The target was TATA-box-binding protein: MATKPYCRNLVATVTFNCKLDLKHIANNARNAEYSPKRFSAVIMRIREPHTTALIFSSGKMICTGAKSEDDAWRATRKYAQIIKKLGYGELRHENFQIQNMVGSCDVRFPIRLEGLAANHQCFCTYEPEIFPGLVYRMVKPKVVLLIFVSGKVVVTGAKSRQTIHDAINAIYSILQQFRKP

The starting design was a 92-residue minibinder: DNFLKSMKGYKDGNKEYYVDEDGDIIILQKNKDYISIFILDKENRSLNVFYFEDSVAVIASDGKVYKKKISKKELLSSEFYKFLKEFLKKVK

Predicted complex (target, then binder):
Amino acid sequence: MATKPYCRNLVATVTFNCKLDLKHIANNARNAEYSPKRFSAVIMRIREPHTTALIFSSGKMICTGAKSEDDAWRATRKYAQIIKKLGYGELRHENFQIQNMVGSCDVRFPIRLEGLAANHQCFCTYEPEIFPGLVYRMVKPKVVLLIFVSGKVVVTGAKSRQTIHDAINAIYSILQQFRKP
Amino acid sequence: DNFLKSMKGYKDGNKEYYVDEDGDIIILQKNKDYISIFILDKENRSLNVFYFEDSVAVIASDGKVYKKKISKKELLSSEFYKFLKEFLKKVK
């Protein structure tokens, strides 16, 4: 049985639609770091959902480390509340977007990548002398998968956990046909 | 000639965050089996860069893919970063 697909990387963005005084935020928030000589954003963290936010003076925020789109949404709302309480009562949480979701799964069997590429030529490129993984460009859902001889699979271009699951479910039956003995 | 050495960055465990002079965001993550780099520009175009077994796959947000056999030193070189930035500008 394949391992349960999981979100390895998630990046979301939000616009607060106001300029932010990063020194003020860093001085008054408990879990915030700001070293402008080393990095142009305030780094803020919360434990639930366990995430890290990069907060810019323009009012842009980048939220990383959530395990689902719902967790990313909840985390960005919590960061907005923290900032709001620091004197930004009119802050608006707008333009939430999932910019990146990378999923991973292990199908737990080795795969004949040469056979897969030969039988699915319109979706695949496999050039092991250049890159050891097979690149599979899936149409529905629209994602790009990296598939390795070991049975490891990486899903890129998803915007939800459901898309990651759908992509793995779609590829799994195909990969079973190319199982190495 | 590591392009990250000239950038201001923040290291948090196996993740590193950088902002380049254009304001583009770089998130680097080192794991036992691979290195991943995520690059995001101001227009929300992005690249996922996966380094595994002396090779790289670069996957753009529009689905474009580039692959090359390279060393870790080349992966982190200013020349390769310039290529990644040009590749990113072509993303739809």

The site ran across the target's β-sheet and flanking loops. Target F39 and F56 lay at one end, F131, L146 and F148 lay at the other, and polar residues such as N9, Q99 and N100 lay between them. The binder covered this surface mainly with its own strands. All structures and binding outcomes here came from prediction, not measurement. Each mutant was made from, and compared with, the current lead, initially the starting design.

F50E with S55N, in binder strands 5 and 6, was predicted to diminish binding sharply. Binder F50 had rested on target V102, L146, V154 and T156, while S55 had hydrogen-bonded to the backbone of target I130 and touched F131. The mutant could not be placed reliably. Putting a charge on that largely hydrophobic patch was a plausible cause, although the two edits were not separated.

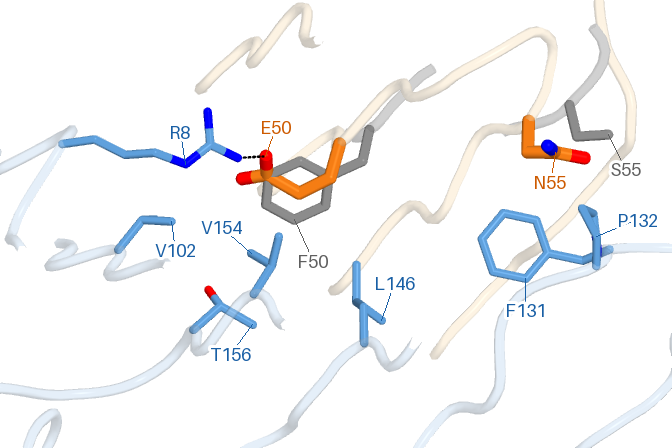
F50E and S55N are shown with target V102, F131, L146 and V154, with old side chains in gray, new ones in orange and target residues in blue. Only one of the repeated predictions is pictured each time, with dashes for its possible hydrogen bonds; the text follows the consensus of the predictions, so the two can differ.

S36Q, in strand 4, was computed to be highly unfavorable. Binder S36 had made no consistent contact with the target, and the glutamine mutant gave no dependable binding geometry, so the contacts left this loss unexplained.

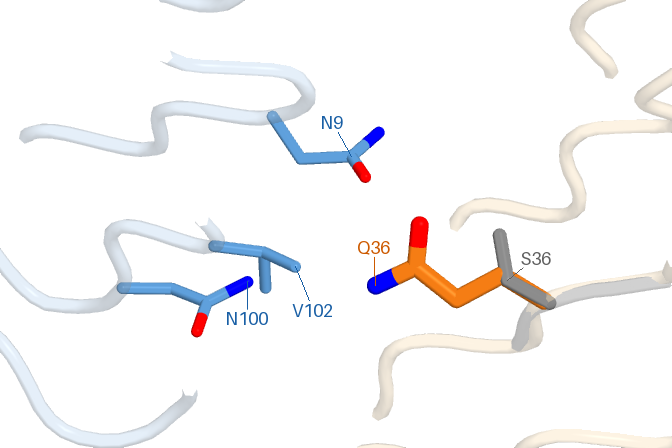
S36Q is overlaid on the earlier design's pose near target N9, N100 and V102.

K8T in a loop and Y17E in strand 2 together left predicted affinity about the same. Binder T8 hydrogen-bonded to target R38, where K8 had bonded to the P36 backbone. Binder E17 kept the tyrosine's hydrogen bond to target T64 but lost its packing against F39 and L54. New contacts elsewhere, including binder I25 against target L54, may have offset the losses. Neither edit was kept.

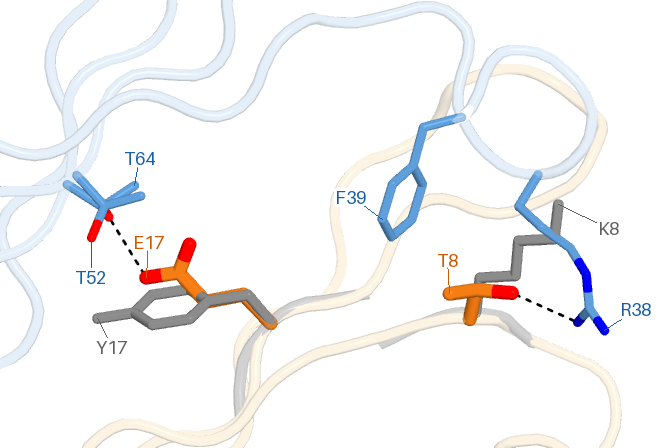
K8T and Y17E are shown near target R38, F39, T52 and T64, with the old binder overlaid on the new pose.

I25K, in strand 3, was predicted to boost binding, and this mutant became the current lead. Lysine lay against target F56 and I62 just as isoleucine had, a role that its long hydrocarbon stem allows. Elsewhere, the backbone of binder G63 gained a hydrogen bond to target R137. The local contacts alone did not explain the gain.

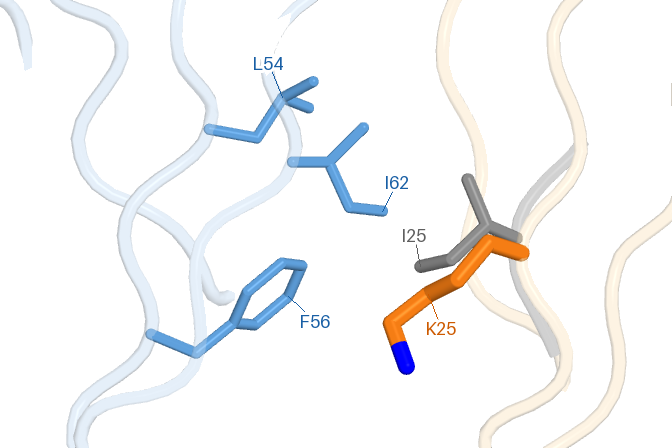
I25K is shown beside target L54, F56 and I62.

With K15Y in strand 2 and Q29D in strand 3, the modelled interface deteriorated greatly. Binder Q29 had hydrogen-bonded to target N9, whereas the shorter aspartate only grazed R8. Binder position 15 made marginal contact with either side chain. The whole binder also shifted, losing packing against target P132 and V135 at the far end, and neither edit could be blamed alone.

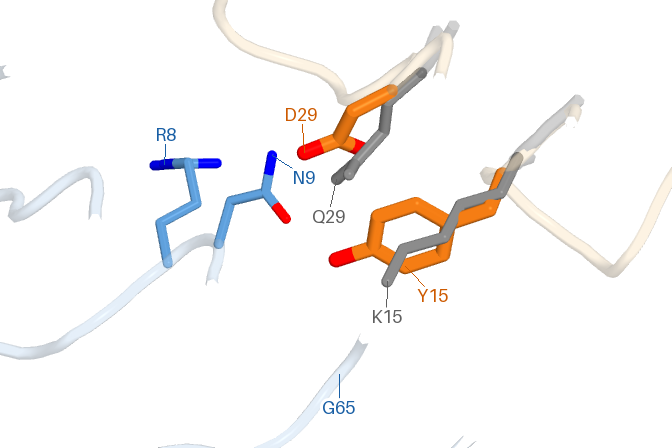
Q29D and K15Y are shown with target R8, N9 and G65.

K67I, in strand 7, was computed to be roughly neutral and was not adopted. Binder K67 had formed a salt bridge with target E127 and a hydrogen bond with T125. Isoleucine gave up both but packed against target E127, I130 and F131, suggesting that nonpolar contact could compensate here.

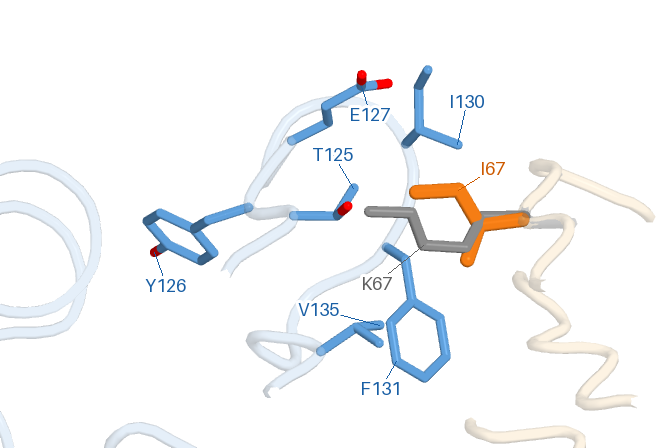
K67I is shown among target T125, E127, I130, F131 and V135.

With N31F in a loop and S36Q in strand 4, predicted affinity was higher, and both edits entered the current lead. Neither original residue had engaged the target consistently. Now binder F31 lay against target R8, binder Q36 hydrogen-bonded to target N9, and binder D33 gained a salt bridge to target R8. Aromatic rings pack well against arginine, and glutamine reaches farther than serine. Since S36Q alone had fared badly in the starting design, its effect apparently depended on context, which now included both F31 and K25.

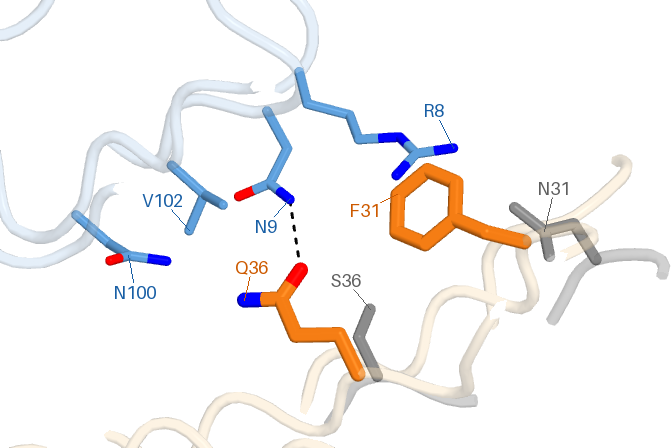
S36Q and N31F are shown near target R8, N9, N100 and V102.

The mutant carrying Y10M in strand 1 and F52L in strand 5 was expected to be a weaker binder. Methionine still touched target F39 and I43 but lacked the tyrosine's hydrogen bonds to E33 and R45. Binder L52 retained target F131 and F148 and added P132. The missing polar contacts offered the more visible explanation, though losing the ring at binder position 52 could also have mattered.

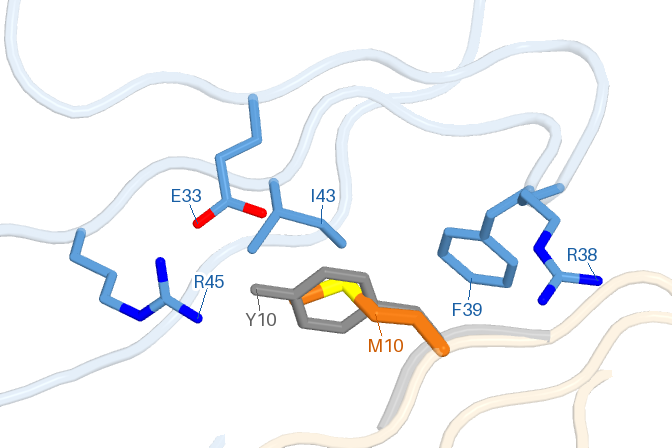
Y10M is shown with target E33, F39, I43 and R45.

K67W, in strand 7, gave a much lower predicted affinity. Tryptophan contacted target T125, E127, I130 and F131 and hydrogen-bonded to E127, but the salt bridge was gone. Because isoleucine had lost that bridge without evident cost, the bulk or shape of the indole was a likelier problem than the missing charge.

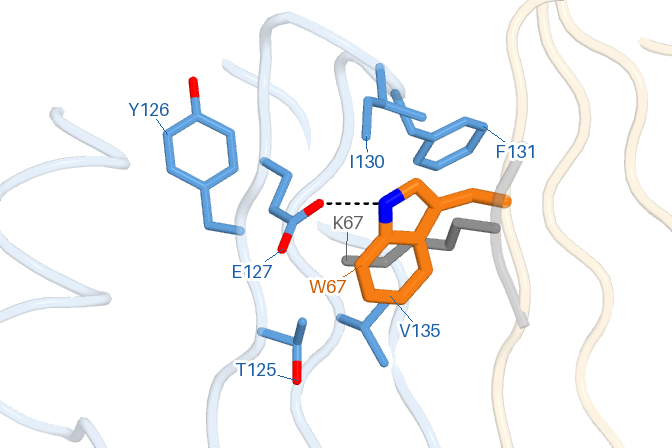
K67W is shown among target T125, E127, I130 and F131.

F52Y with K69F, in strands 5 and 7, was computed to be unfavorable. Binder Y52 kept target F148 but exchanged F131 for P132. Binder K69 had only brushed the target loop, whereas F69 packed along it from E129 to P132 and made a backbone hydrogen bond with I130. The added contact did not translate into a better design, and the cause of the loss remained unclear.

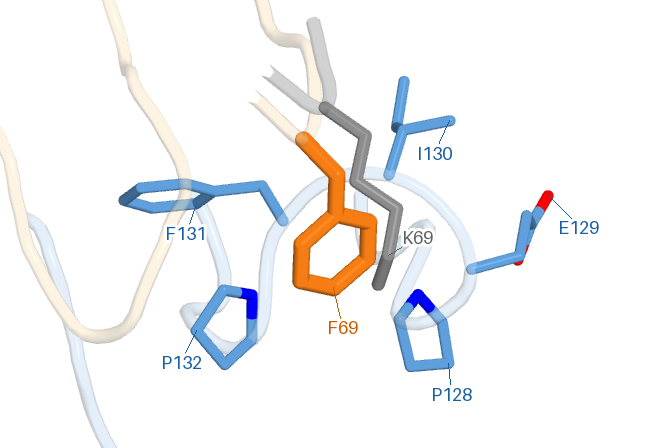
K69F is shown beside target E129, I130, F131 and P132.

Y17S in strand 2 and F50W in strand 5 were together predicted to diminish binding severely. Serine lost the hydrogen bond to target T64 and scarcely reached F39 and L54, while tryptophan met the same target residues as binder F50. The earlier Y17E mutant had kept the T64 bond and held level, so losing it may have mattered. Crowding by the larger ring at binder position 50 was also possible.

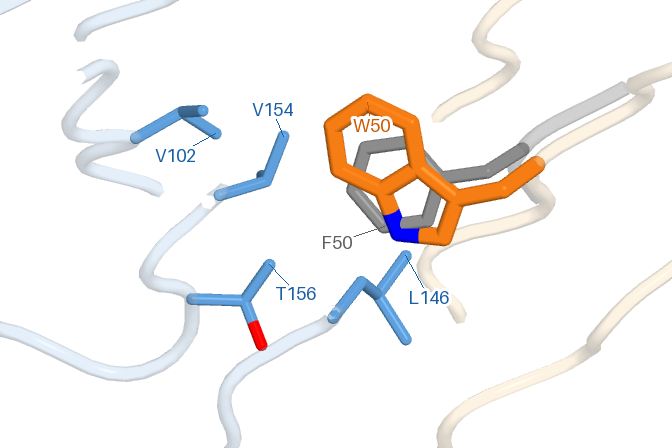
F50W is shown against target V102, L146, V154 and T156.

With F31Q in a loop and F50L in strand 5, the modelled interface deteriorated markedly. Glutamine kept little of the ring's contact with target R8. Leucine held on to target L146 but no longer reached V102, V154 or T156. Both edits removed aromatic packing, and either could have driven the decline.

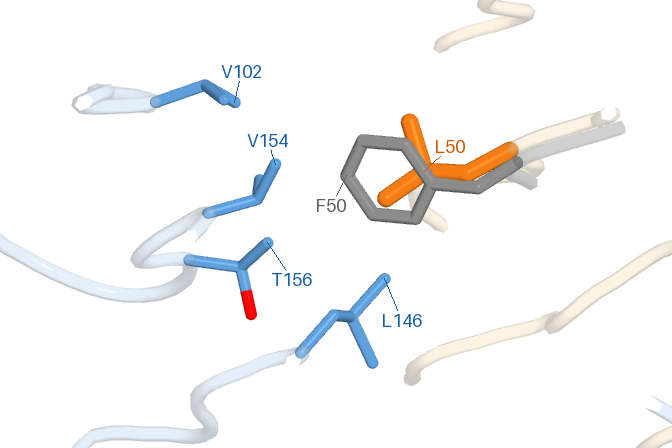
F50L is shown with target V102, L146, V154 and T156.

K25E, in strand 3, lowered predicted affinity. Glutamate formed a salt bridge with target K60 and still touched I62, but it lost F56, which both isoleucine and lysine had contacted. Covering that target ring may have been worth more than the new charge pair.

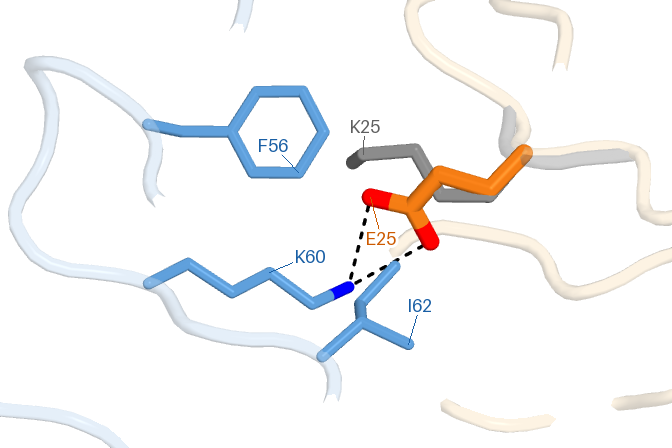
K25E is shown beside target F56, K60 and I62.

The I59F mutant, altered in strand 6, was expected to be a weaker binder. Binder I59 had fitted against target V144, L146 and T156, and phenylalanine exchanged T156 for V135. Hydrogen bonds from binder Y34 to target R8 and from binder K67 to target T125 also disappeared, suggesting that the larger side chain disturbed the fit beyond its own patch.

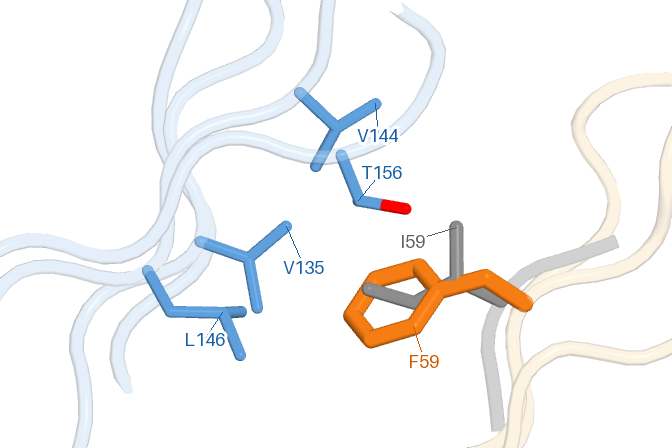
I59F is shown among target V135, V144, L146 and T156.

F38M with A57E, in strands 4 and 6, was computed to be strongly unfavorable. Methionine preserved the contacts with target V11, Q99 and N100. Binder A57 had sat against target F131, and glutamate brought a carboxylate up to F131 and V135. A charge in those nonpolar surroundings seemed the likelier liability, but no mutant isolated it.

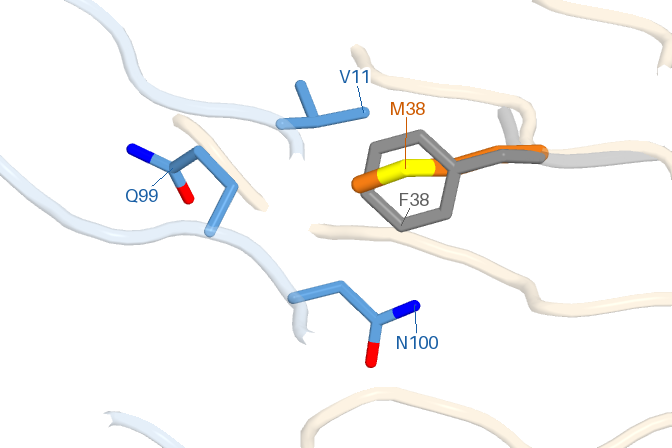
F38M is shown with target V11, Q99 and N100.

For I59Y, in strand 6, predicted affinity was far lower. Like phenylalanine, tyrosine traded target T156 for V135, and the same hydrogen bonds to target R8 and T125 were lost. Both rings appeared too bulky, and a hydroxyl in this hydrophobic setting may have added a further penalty.

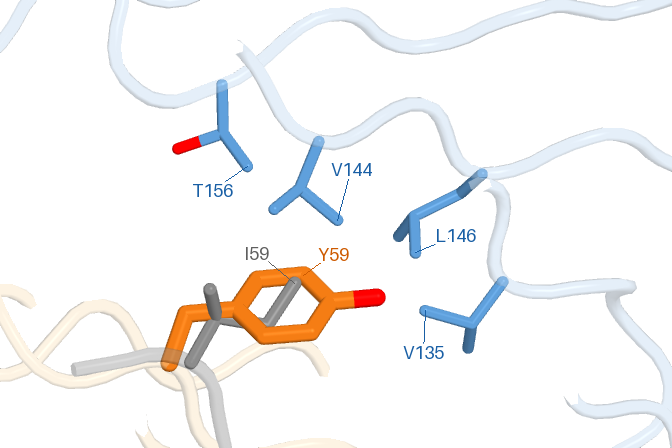
I59Y is shown near target V135, V144, L146 and T156.

D12E, in strand 1, left predicted binding essentially unchanged and was not carried forward. The longer acid kept the salt bridge to target R45 and added a hydrogen bond and packing with T52. Either acid seemed adequate for pairing with the arginine.

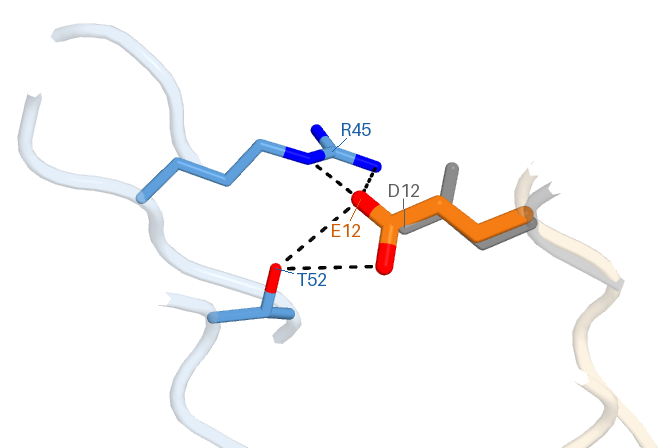
D12E is shown beside target R45 and T52.

With Y10W in strand 1 and V49A in strand 5, the modelled interface improved, and this mutant became the current lead. Binder W10 kept the hydrogen bond to target E33 and the packing against F39 and I43. It also reached target R38 and lay against R45 instead of hydrogen-bonding to it. Binder position 49 made no lasting target contact before or after. The broader ring was the more apparent source of the gain, although an indirect effect of V49A could not be excluded.

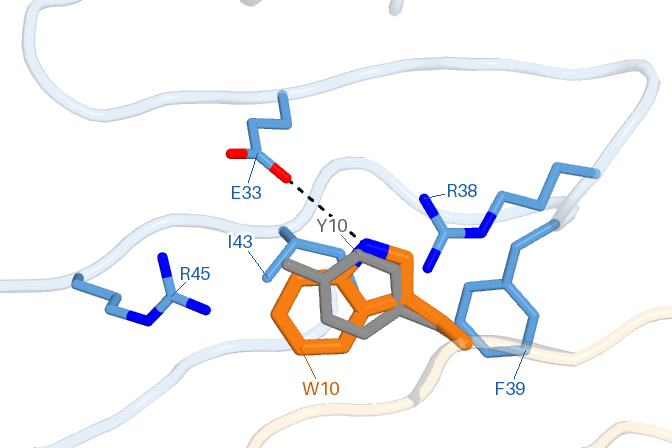
Y10W is shown with target E33, R38, F39, I43 and R45.

The best design overall carried Y10W, I25K, N31F, S36Q and V49A. It had a confidently modelled interface and was expected to be a much stronger binder than the starting design.

Its sequence was: DNFLKSMKGWKDGNKEYYVDEDGDKIILQKFKDYIQIFILDKENRSLNAFYFEDSVAVIASDGKVYKKKISKKELLSSEFYKFLKEFLKKVK

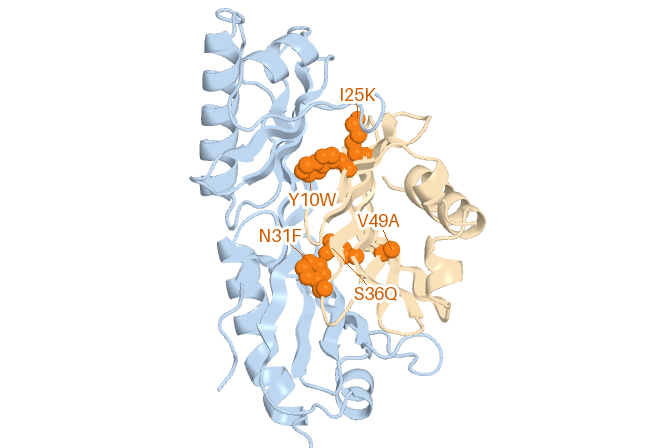
The whole final complex is shown with the target in pale blue, the binder in pale orange and the side chains that differ from the start as orange spheres.

Taken together, the predictions favored a binder that covered both hydrophobic ends of the target's sheet and met the polar residues between them. At one end, they favored a broad aromatic with a hydrogen-bond donor at binder position 10, against target E33, F39 and I43. Either acid served at binder position 12, opposite target R45, and lysine did best at binder position 25, over target F56 and I62. Around target R8 and N9, they favored binder F31 and Q36 as a pair, with Q29 retained. At the other end, the best design kept binder F50 on the target's V102 and L146 patch, binder F52 and the small A57 against target F131, and the branched binder I59 against target V144 and L146. The support for F50, F52 and A57 came only from paired edits.

The predictions disfavored aromatic rings at binder position 59, tryptophan at 67, glutamate at 25 and S36Q on its own. They also went against mutants that put acids on hydrophobic target surfaces at binder positions 50 and 57, or that resized F50. An added salt bridge or more extensive packing did not by itself ensure higher predicted affinity.